Dihydrofolate reductase, here from Neisseria gonorrhoeae, is the enzyme that reduces dihydrofolate to tetrahydrofolate. The site in question combined helical and loop segments, with a hydrophobic patch bordered by polar and charged side chains. Its partner was a helical minibinder of 81 residues. All structures and binding effects described here were predicted by computation, and none was measured.

Target sequence: MLKITIIAACAENLCIGAGNAMPWHIPEDFAFFKVYTLGKPVIMGRKTWESLPVKPLPGRRNIVISRQADYCAAGAETVASLEVALALCAGAEEAVIMGGAQIYGQAMPLATDLRITEVDLSVEGDAFFPEIDRTHWREAERTERRVSSKGVAYTFVHYLGK

Starting binder sequence: GFFLKNRRQARNLARLLKRMAKKLGVSRDDWDYRAVIEALELAKKYEKKGDKENAEKYLKKAKKRARYYFGIDEEEILAEQ

Structure prediction before any mutation:
């Protein structure tokens, strides 16, 4: 009953990061993220939480996964696992998983929806999104190809679990 | 000098922020826009007090927030005008 959505932007080679930074700038992607996640619980790993310049993300429940039992994320709820994070969301219509790479990998078998920004770049990096198995994921919706204000081409894609 | 460079960068960032927010449909009341402006206001506050360390700290915070939320990088800030 709970919709479990993974939201991510990834390059053609599935790269999502290099040295704890995004290797591109697509401000339109953050604008989409902000609107999409407003009012919904957001689940993230510790490194993703620490990368946020303003914490917590306002107007939504922030849940941080950390294996460090004493980790304190002021303004968020800290939990030890993805399973506990999802249990906290039992009363919600949708929970949104926003990364990073380890959390995406754990979430893929559980997710009902993927909201992927497909970035038309192939970049070197050290963090990757899991392969999207098209035998288990169908494309429900795809926008026209767009070019960001920073010159990067991208497409928003919605995948549904079969 | 130091404060002149900081004032120029703060002015340039505010101009770029207004332009980008308009392109993105982001209101001046939105939290991400406000977060950049508040850091710039703190940088200005500490500049007025002669506190170079905190003025630089909050200008750096404003730049980080602007890069993350609006894709405004430092090269753009330095080149604006």
């Amino acid at each position: 009953m709970l919709k479990i959505t993974i939201i991510a932007a990834c390059a053609e080679n599935l790269c999502i990061g290099a040295g704890n930074a995004m290797p591109w700038h697509i401000p339109e992607d953050f604008a989409f993220f902000k609107v999409y996640t407003l009012g919904k619980p957001v689940i993230m790993g510790r490194k993703t939480w620490e990368s946020l310049p303003v914490k917590p993300l306002p107007g939504r429940r922030n849940i941080v996964i950390s294996r460090q039992a004493d980790y304190c994320a002021a303004g968020a709820e800290t939990v030890a696992s993805l399973e506990v994070a999802l249990a906290l969301c039992a009363g919600a219509e949708e929970a949104v998983i926003m990364g990073g790479a380890q959390i995406y990998g754990q979430a893929m078998p559980l997710a009902t929806d993927l909201r992927i920004t497909e970035v038309d770049l192939s970049v070197e990096g050290d963090a990757f999104f899991p392969e999207i198995d098209r035998t288990h994921w169908r494309e429900a919706e795809r926008t026209e190809r767009r070019v960001s204000s920073k010159g990067v081409a991208y497409t928003f894609v919605h995948y549904l679990g079969k | 000098g130091f404060f002149l460079k900081n004032r120029r960068q703060a002015r340039n960032l505010a101009r770029l922020l207004k332009r980008m927010a308009k392109k993105l449909g982001v209101s001046r009341d939105d939290w991400d826009y406000r977060a950049v402006i508040e850091a710039l206001e703190l940088a200005k506050k500490y500049e007025k007090k002669g506190d170079k360390e905190n003025a630089e700290k909050y200008l750096k915070k404003a730049k980080k927030r602007a890069r993350y939320y609006f894709g405004i990088d430092e090269e753009e800030i330095l080149a604006e005008q």

In the starting model, binder W31, Y68 and Y69 covered the patch formed by target F30, L52, P53, V54, L57 and P58. Around it, binder D30 and D32 formed salt bridges with target K34, and binder E76 formed one with target K150. Each round made substitutions in the parent sequence, meaning the best design up to that point.

## Round 1: V26Q and D32E

The V26Q/D32E variant seemed, in the prediction, to bind less strongly than the parent sequence, and was set aside. Binder Q26, in a loop, remained as peripheral as the valine had been. In helix 2, binder E32 kept the salt bridge to target K34 and also reached target F30. However, binder W31 lost its packing against target K34, and binder Y69 lost its hydrogen bond to the backbone of target V54. The longer acid may have crowded the patch, although neither substitution was tested alone.

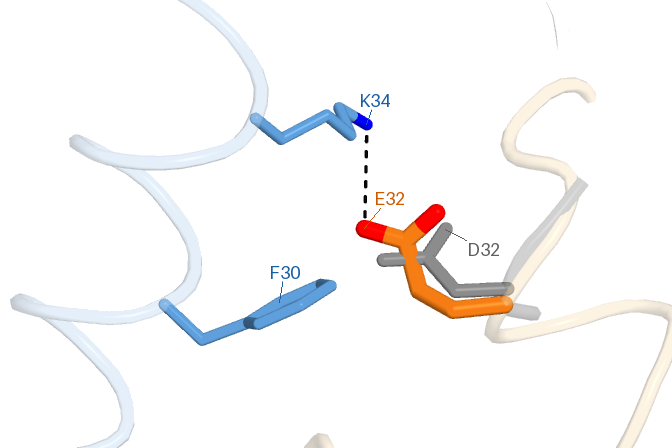
Binder D32E beside target F30 and K34, with the old side chain in gray, the new one in orange and target residues in blue. Only one of the repeated predictions is pictured each time, with dashes for its possible hydrogen bonds; some don't hold up in repeat predictions, and the text doesn't count them.

## Round 2: Y69W and F70W

When Y69W and F70W were introduced, the predicted complex was far weaker, and the parent sequence stood. In helix 3, binder Y69 had rested against target F30, P53 and V54, while binder F70 only grazed target P27 and K150. The variant could not be placed reliably on the target. Adjacent indole rings may have been too bulky, but no dependable contacts were available to confirm this.

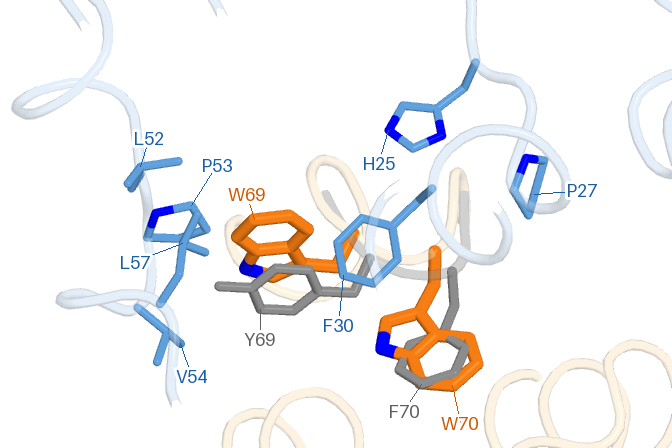
Binder Y69W and F70W among target residues including P27, F30, P53 and V54.

## Round 3: Y69R and F70Y

By the calculations, Y69R with F70Y appeared to compromise binding severely, and neither was kept. Binder Y70 stayed marginal. Binder R69 still lay against target F30, but gave up target P53 and V54 and brought a positive charge close to target K34. Binder W31 meanwhile exchanged target F30 and V54 for L38. Charge repulsion and the loss of a flat ring over the patch were both plausible causes.

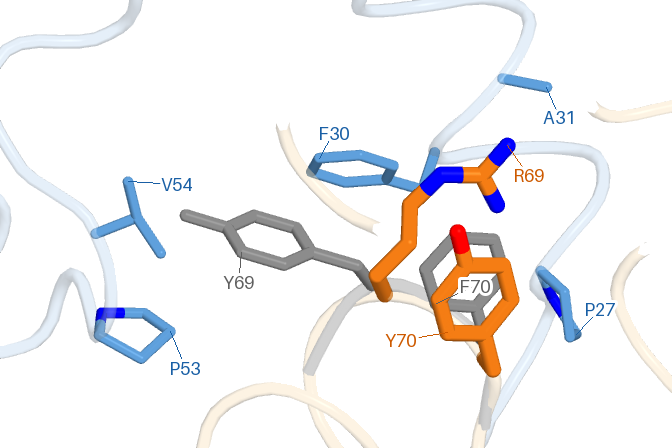
Binder Y69R and F70Y with target P27, F30, A31, P53 and V54.

## Round 4: Y69K and E76W

The modelled Y69K/E76W variant seemed to bind far less strongly than the parent sequence, and was discarded. No trustworthy bound arrangement emerged. Lysine offered no ring to replace binder Y69, and tryptophan in helix 4 could not reproduce the salt bridge from binder E76 to target K150, so either change could have contributed.

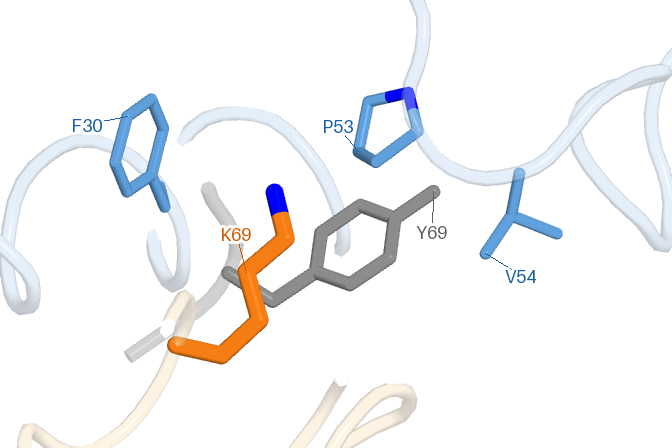
Binder Y69K with target F30, P53 and V54.

## Round 5: M20Q and Y68F

With M20Q and Y68F in place, the computed complex was about as tight as before, and the parent sequence was retained. In helix 1, binder Q20 hydrogen-bonded to target S149, against which the methionine had simply packed. Binder F68 lay against target L52 and P53 just as the tyrosine had, suggesting that the hydroxyl was dispensable. Elsewhere, binder R65 gained packing with target P53 and the backbone of binder R67 hydrogen-bonded to target H25, while binder D30 lost its salt bridge. These changes may have offset one another.

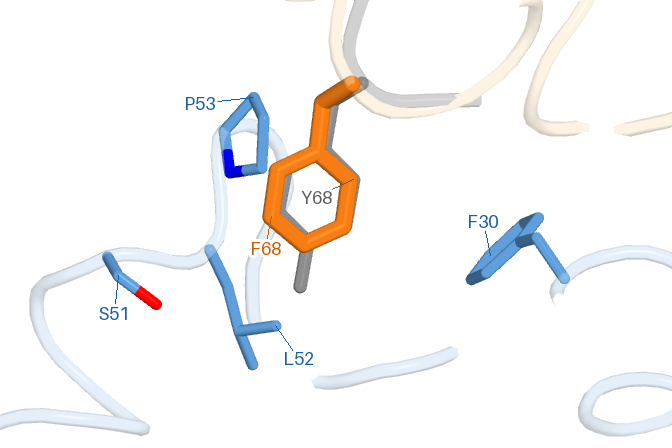
Binder Y68F with target F30, S51, L52 and P53.

## Round 6: M20F and Y69L

According to the prediction, M20F with Y69L appeared to impair binding greatly, and the pair was dropped. The binder's position was too uncertain for contacts to be read. Leucine preserved hydrophobicity at binder position 69 but not the broad aromatic face, while phenylalanine put a rigid ring at a position that had faced the small, polar target S149. Their effects could not be separated.

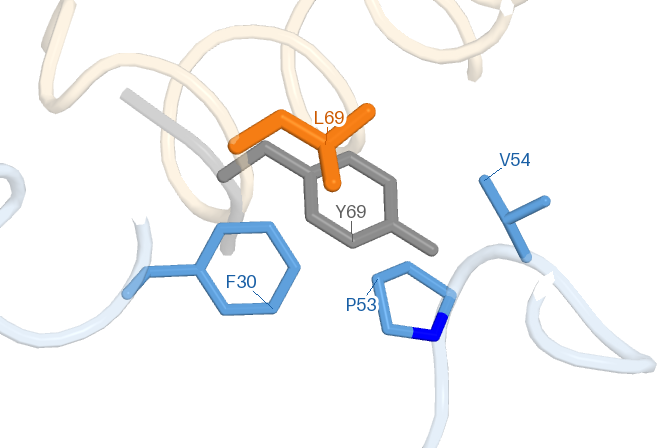
Binder Y69L with target F30, P53 and V54.

## Round 7: Y69M and E76N

It seemed from the modelling that the Y69M/E76N variant bound much less strongly than the parent sequence, which stayed unchanged. Again there was no well-defined complex. A flexible methionine may have been a poor replacement for the ring of binder Y69, but neutral asparagine also removed the charge that had paired with target K150.

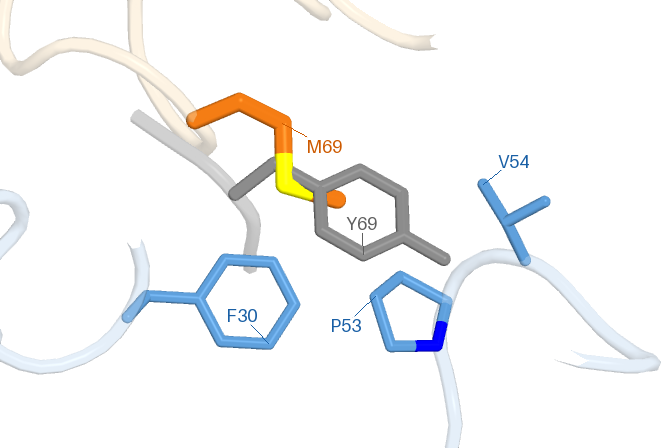
Binder Y69M with target F30, P53 and V54.

## Round 8: M20Q, K23E and Y68F

When M20Q, K23E and Y68F were introduced, the predicted complex was slightly tighter, and this variant became the parent sequence. Binder Q20 again hydrogen-bonded to target S149, and binder F68 preserved the packing with target L52 and P53. Binder K23, in helix 1, had made no lasting contact, whereas E23 brushed target S149. Comparison with round 5 pointed to K23E as the source of the small gain. So light a contact hardly explained it, though an acid might have suited the neighbourhood of target K150.

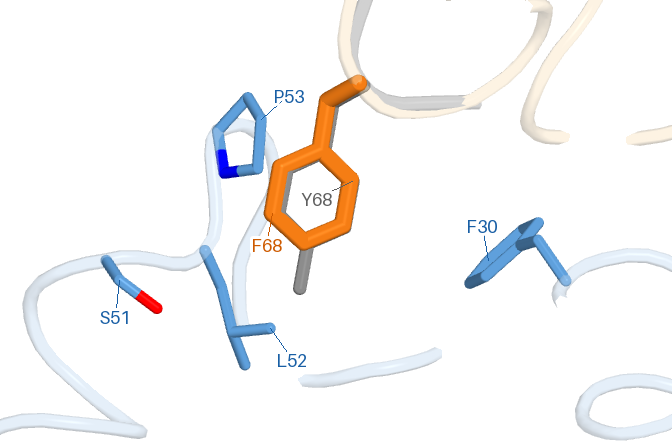
Binder Y68F beside target F30, S51, L52 and P53.

## Round 9: R34E and D73T

In the calculations, R34E with D73T appeared to weaken binding sharply, and the variant was rejected. Binder position 34, in helix 2, made no persistent target contact before or after, and binder loop position 73 only skimmed target H25 in both forms. Yet binder W31 left target F30, K34 and V54 for L38 and G59. The damage therefore looked indirect, perhaps because the charge reversal altered how helix 2 presented its tryptophan.

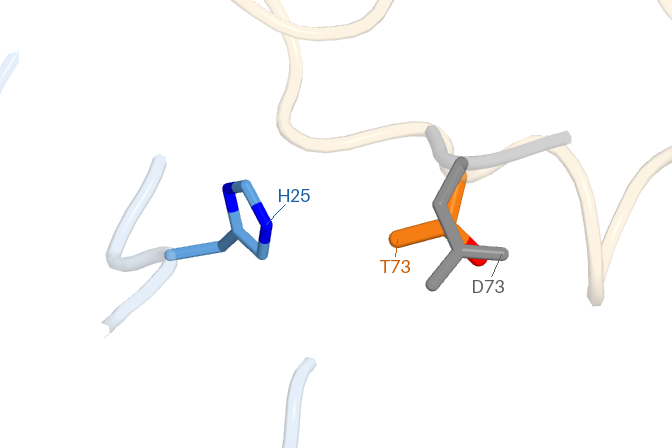
Binder D73T with target H25.

## Round 10: K18E and Y69F

The K18E/Y69F variant was predicted to bind less strongly than the parent sequence, and was not carried forward. Binder F69 kept the packing with target F30, P53 and V54 but, lacking a hydroxyl, lost the hydrogen bond to the target backbone. Binder position 18, in helix 1, did not engage the target in either form. Binder W31 again traded target F30, K34 and V54 for L38. That shift may have been costly, but this round could not assign it to either substitution.

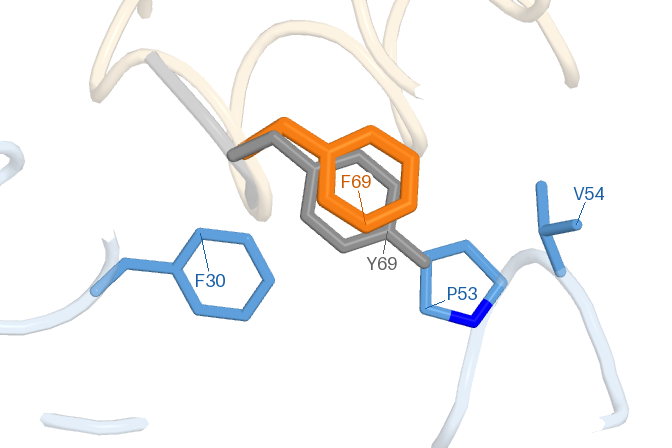
Binder Y69F with target F30, P53 and V54.

## Round 11: E23H and F68T

Once E23H and F68T were introduced, the modelled complex was much weaker, so the parent sequence remained. Binder H23 gained a hydrogen bond to target E28. Binder T68 touched target F30 and P53 but no longer L52, and binder W31 and Y69 both lost target F30. The small, branched threonine probably supported the aromatic cluster poorly, although the histidine could not be excluded as a cause. New polar contacts, including a salt bridge from binder D73 to target K150, did not compensate.

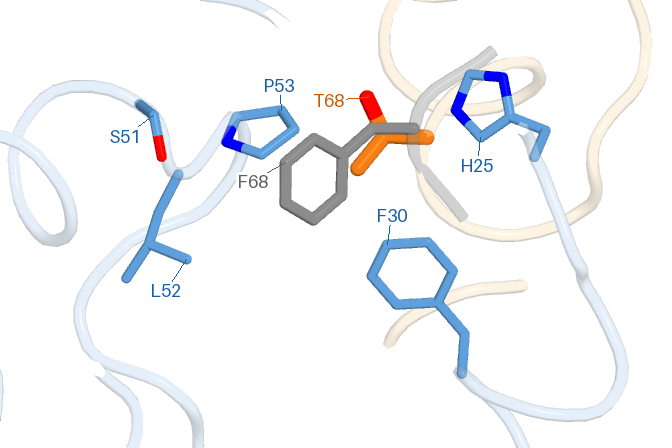
Binder F68T with target H25, F30, S51, L52 and P53.

## Round 12: W31Y, Y69Q and E76W

As computed, W31Y, Y69Q and E76W together appeared to compromise binding heavily, and none was retained. The variant found no reliable placement. Binder W31 had spanned target F30, K34, V54, L57 and P58, a surface that tyrosine would probably cover less fully. Because the ring at binder position 69 and the acid at 76 disappeared too, no single loss could be blamed.

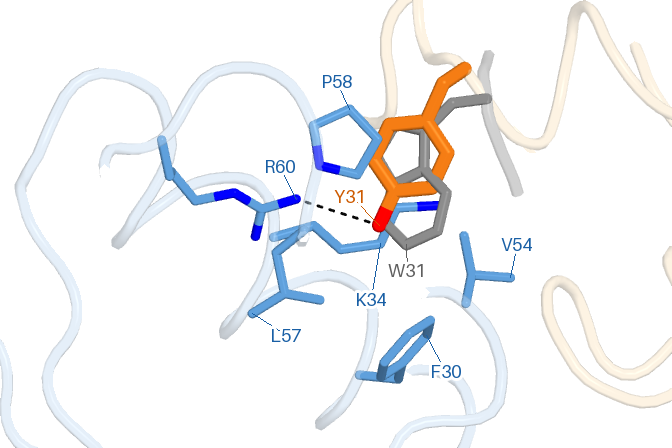
Binder W31Y with target F30, K34, V54, L57, P58 and R60.

## Round 13: K49A and Y69F

The K49A/Y69F variant seemed, in the model, to bind more strongly than the parent sequence, and replaced it. Binder position 49, in helix 2, had no stable target contact as lysine or alanine. Binder F69 again covered target F30, P53 and V54 without the tyrosine's hydrogen bond. This time binder W31 held its contacts, and binder R65 both packed against target P53 and hydrogen-bonded to its backbone. The hydroxyl was evidently unnecessary here, and the contrast with round 10 suggested that the accompanying substitution mattered even without touching the target.

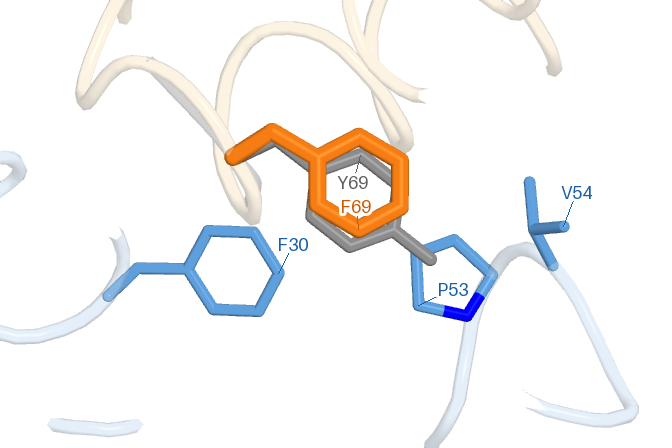
Binder Y69F beside target F30, P53 and V54.

## Round 14: D73T and L78E

When D73T and L78E were added, the predicted complex was a little tighter, and both entered the parent sequence. Binder T73 grazed target H25 as the aspartate had, and binder position 78, in helix 4, remained outside the interface. The contacts did not explain the gain. Tolerance of D73T here did make R34E the likelier cause of the loss in round 9.

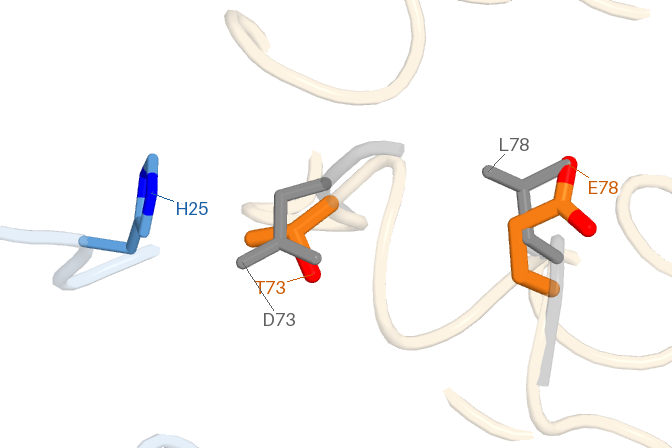
Binder D73T and L78E with target H25.

## Round 15: D32T and E74L

By the prediction, D32T with E74L appeared to boost binding slightly, and both were kept. Binder T32 gave up the salt bridge to target K34 and only lightly touched that residue and target F30. Binder position 74, in helix 4, made no sustained contact in either form. Binder E23 settled against target S149, while binder W31 lost target L57. The source of the gain was unclear, but this salt bridge was apparently expendable.

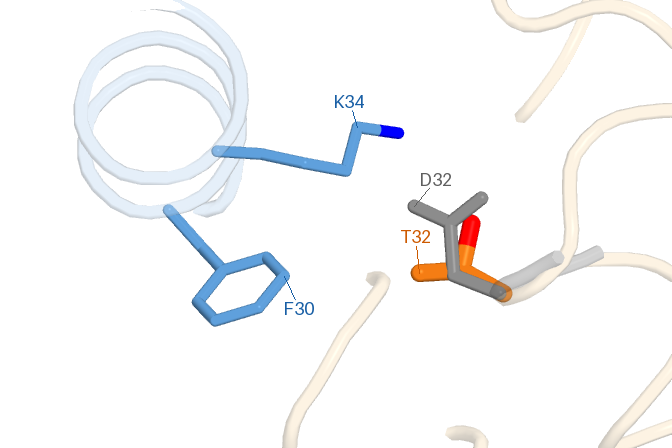
Binder D32T with target F30 and K34.

## The resulting design

The best design was that of round 15, which was predicted to bind far better than the start and had a confidently modelled interface. It carried M20Q, K23E, D32T, K49A, Y68F, Y69F, D73T, E74L and L78E.

Final binder sequence: GFFLKNRRQARNLARLLKRQAKELGVSRDDWTYRAVIEALELAKKYEKAGDKENAEKYLKKAKKRARFFFGITLEEIEAEQ

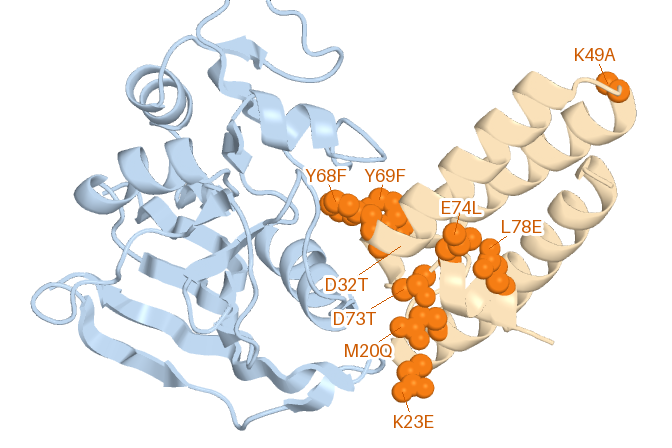
The whole final complex, with the target in pale blue, the binder in pale orange and side chains that differ from the start as orange spheres.

## What the predictions favored

The predictions favored an aromatic cluster over the target's hydrophobic patch. Binder W31 covered target F30, K34, V54 and P58, while binder F68 and F69 together covered target F30, L52, P53 and V54. Phenylalanine or tyrosine served at binder positions 68 and 69. Every variant with a larger ring or an aliphatic, polar or charged side chain in their place fared far worse, though always alongside other substitutions.

At the rim, the favored design paired binder D30 with target K34 and binder E76 with target K150, and offered target S149 a hydrogen bond from binder Q20, with E23 alongside. Binder L24 packed against target P27 and E28, the long side chains of binder K64 and R65 against target P53, and binder R67 and T73 against target H25. Several of these positions were never varied, so their preferences remained open.

Besides loss of the aromatic rings, the predictions argued against a positive charge near target K34 and against changes that drew binder W31 off target F30. That displacement accompanied the charge reversals at binder positions 18 and 34, so even residues outside the interface were best chosen to leave the tryptophan in place.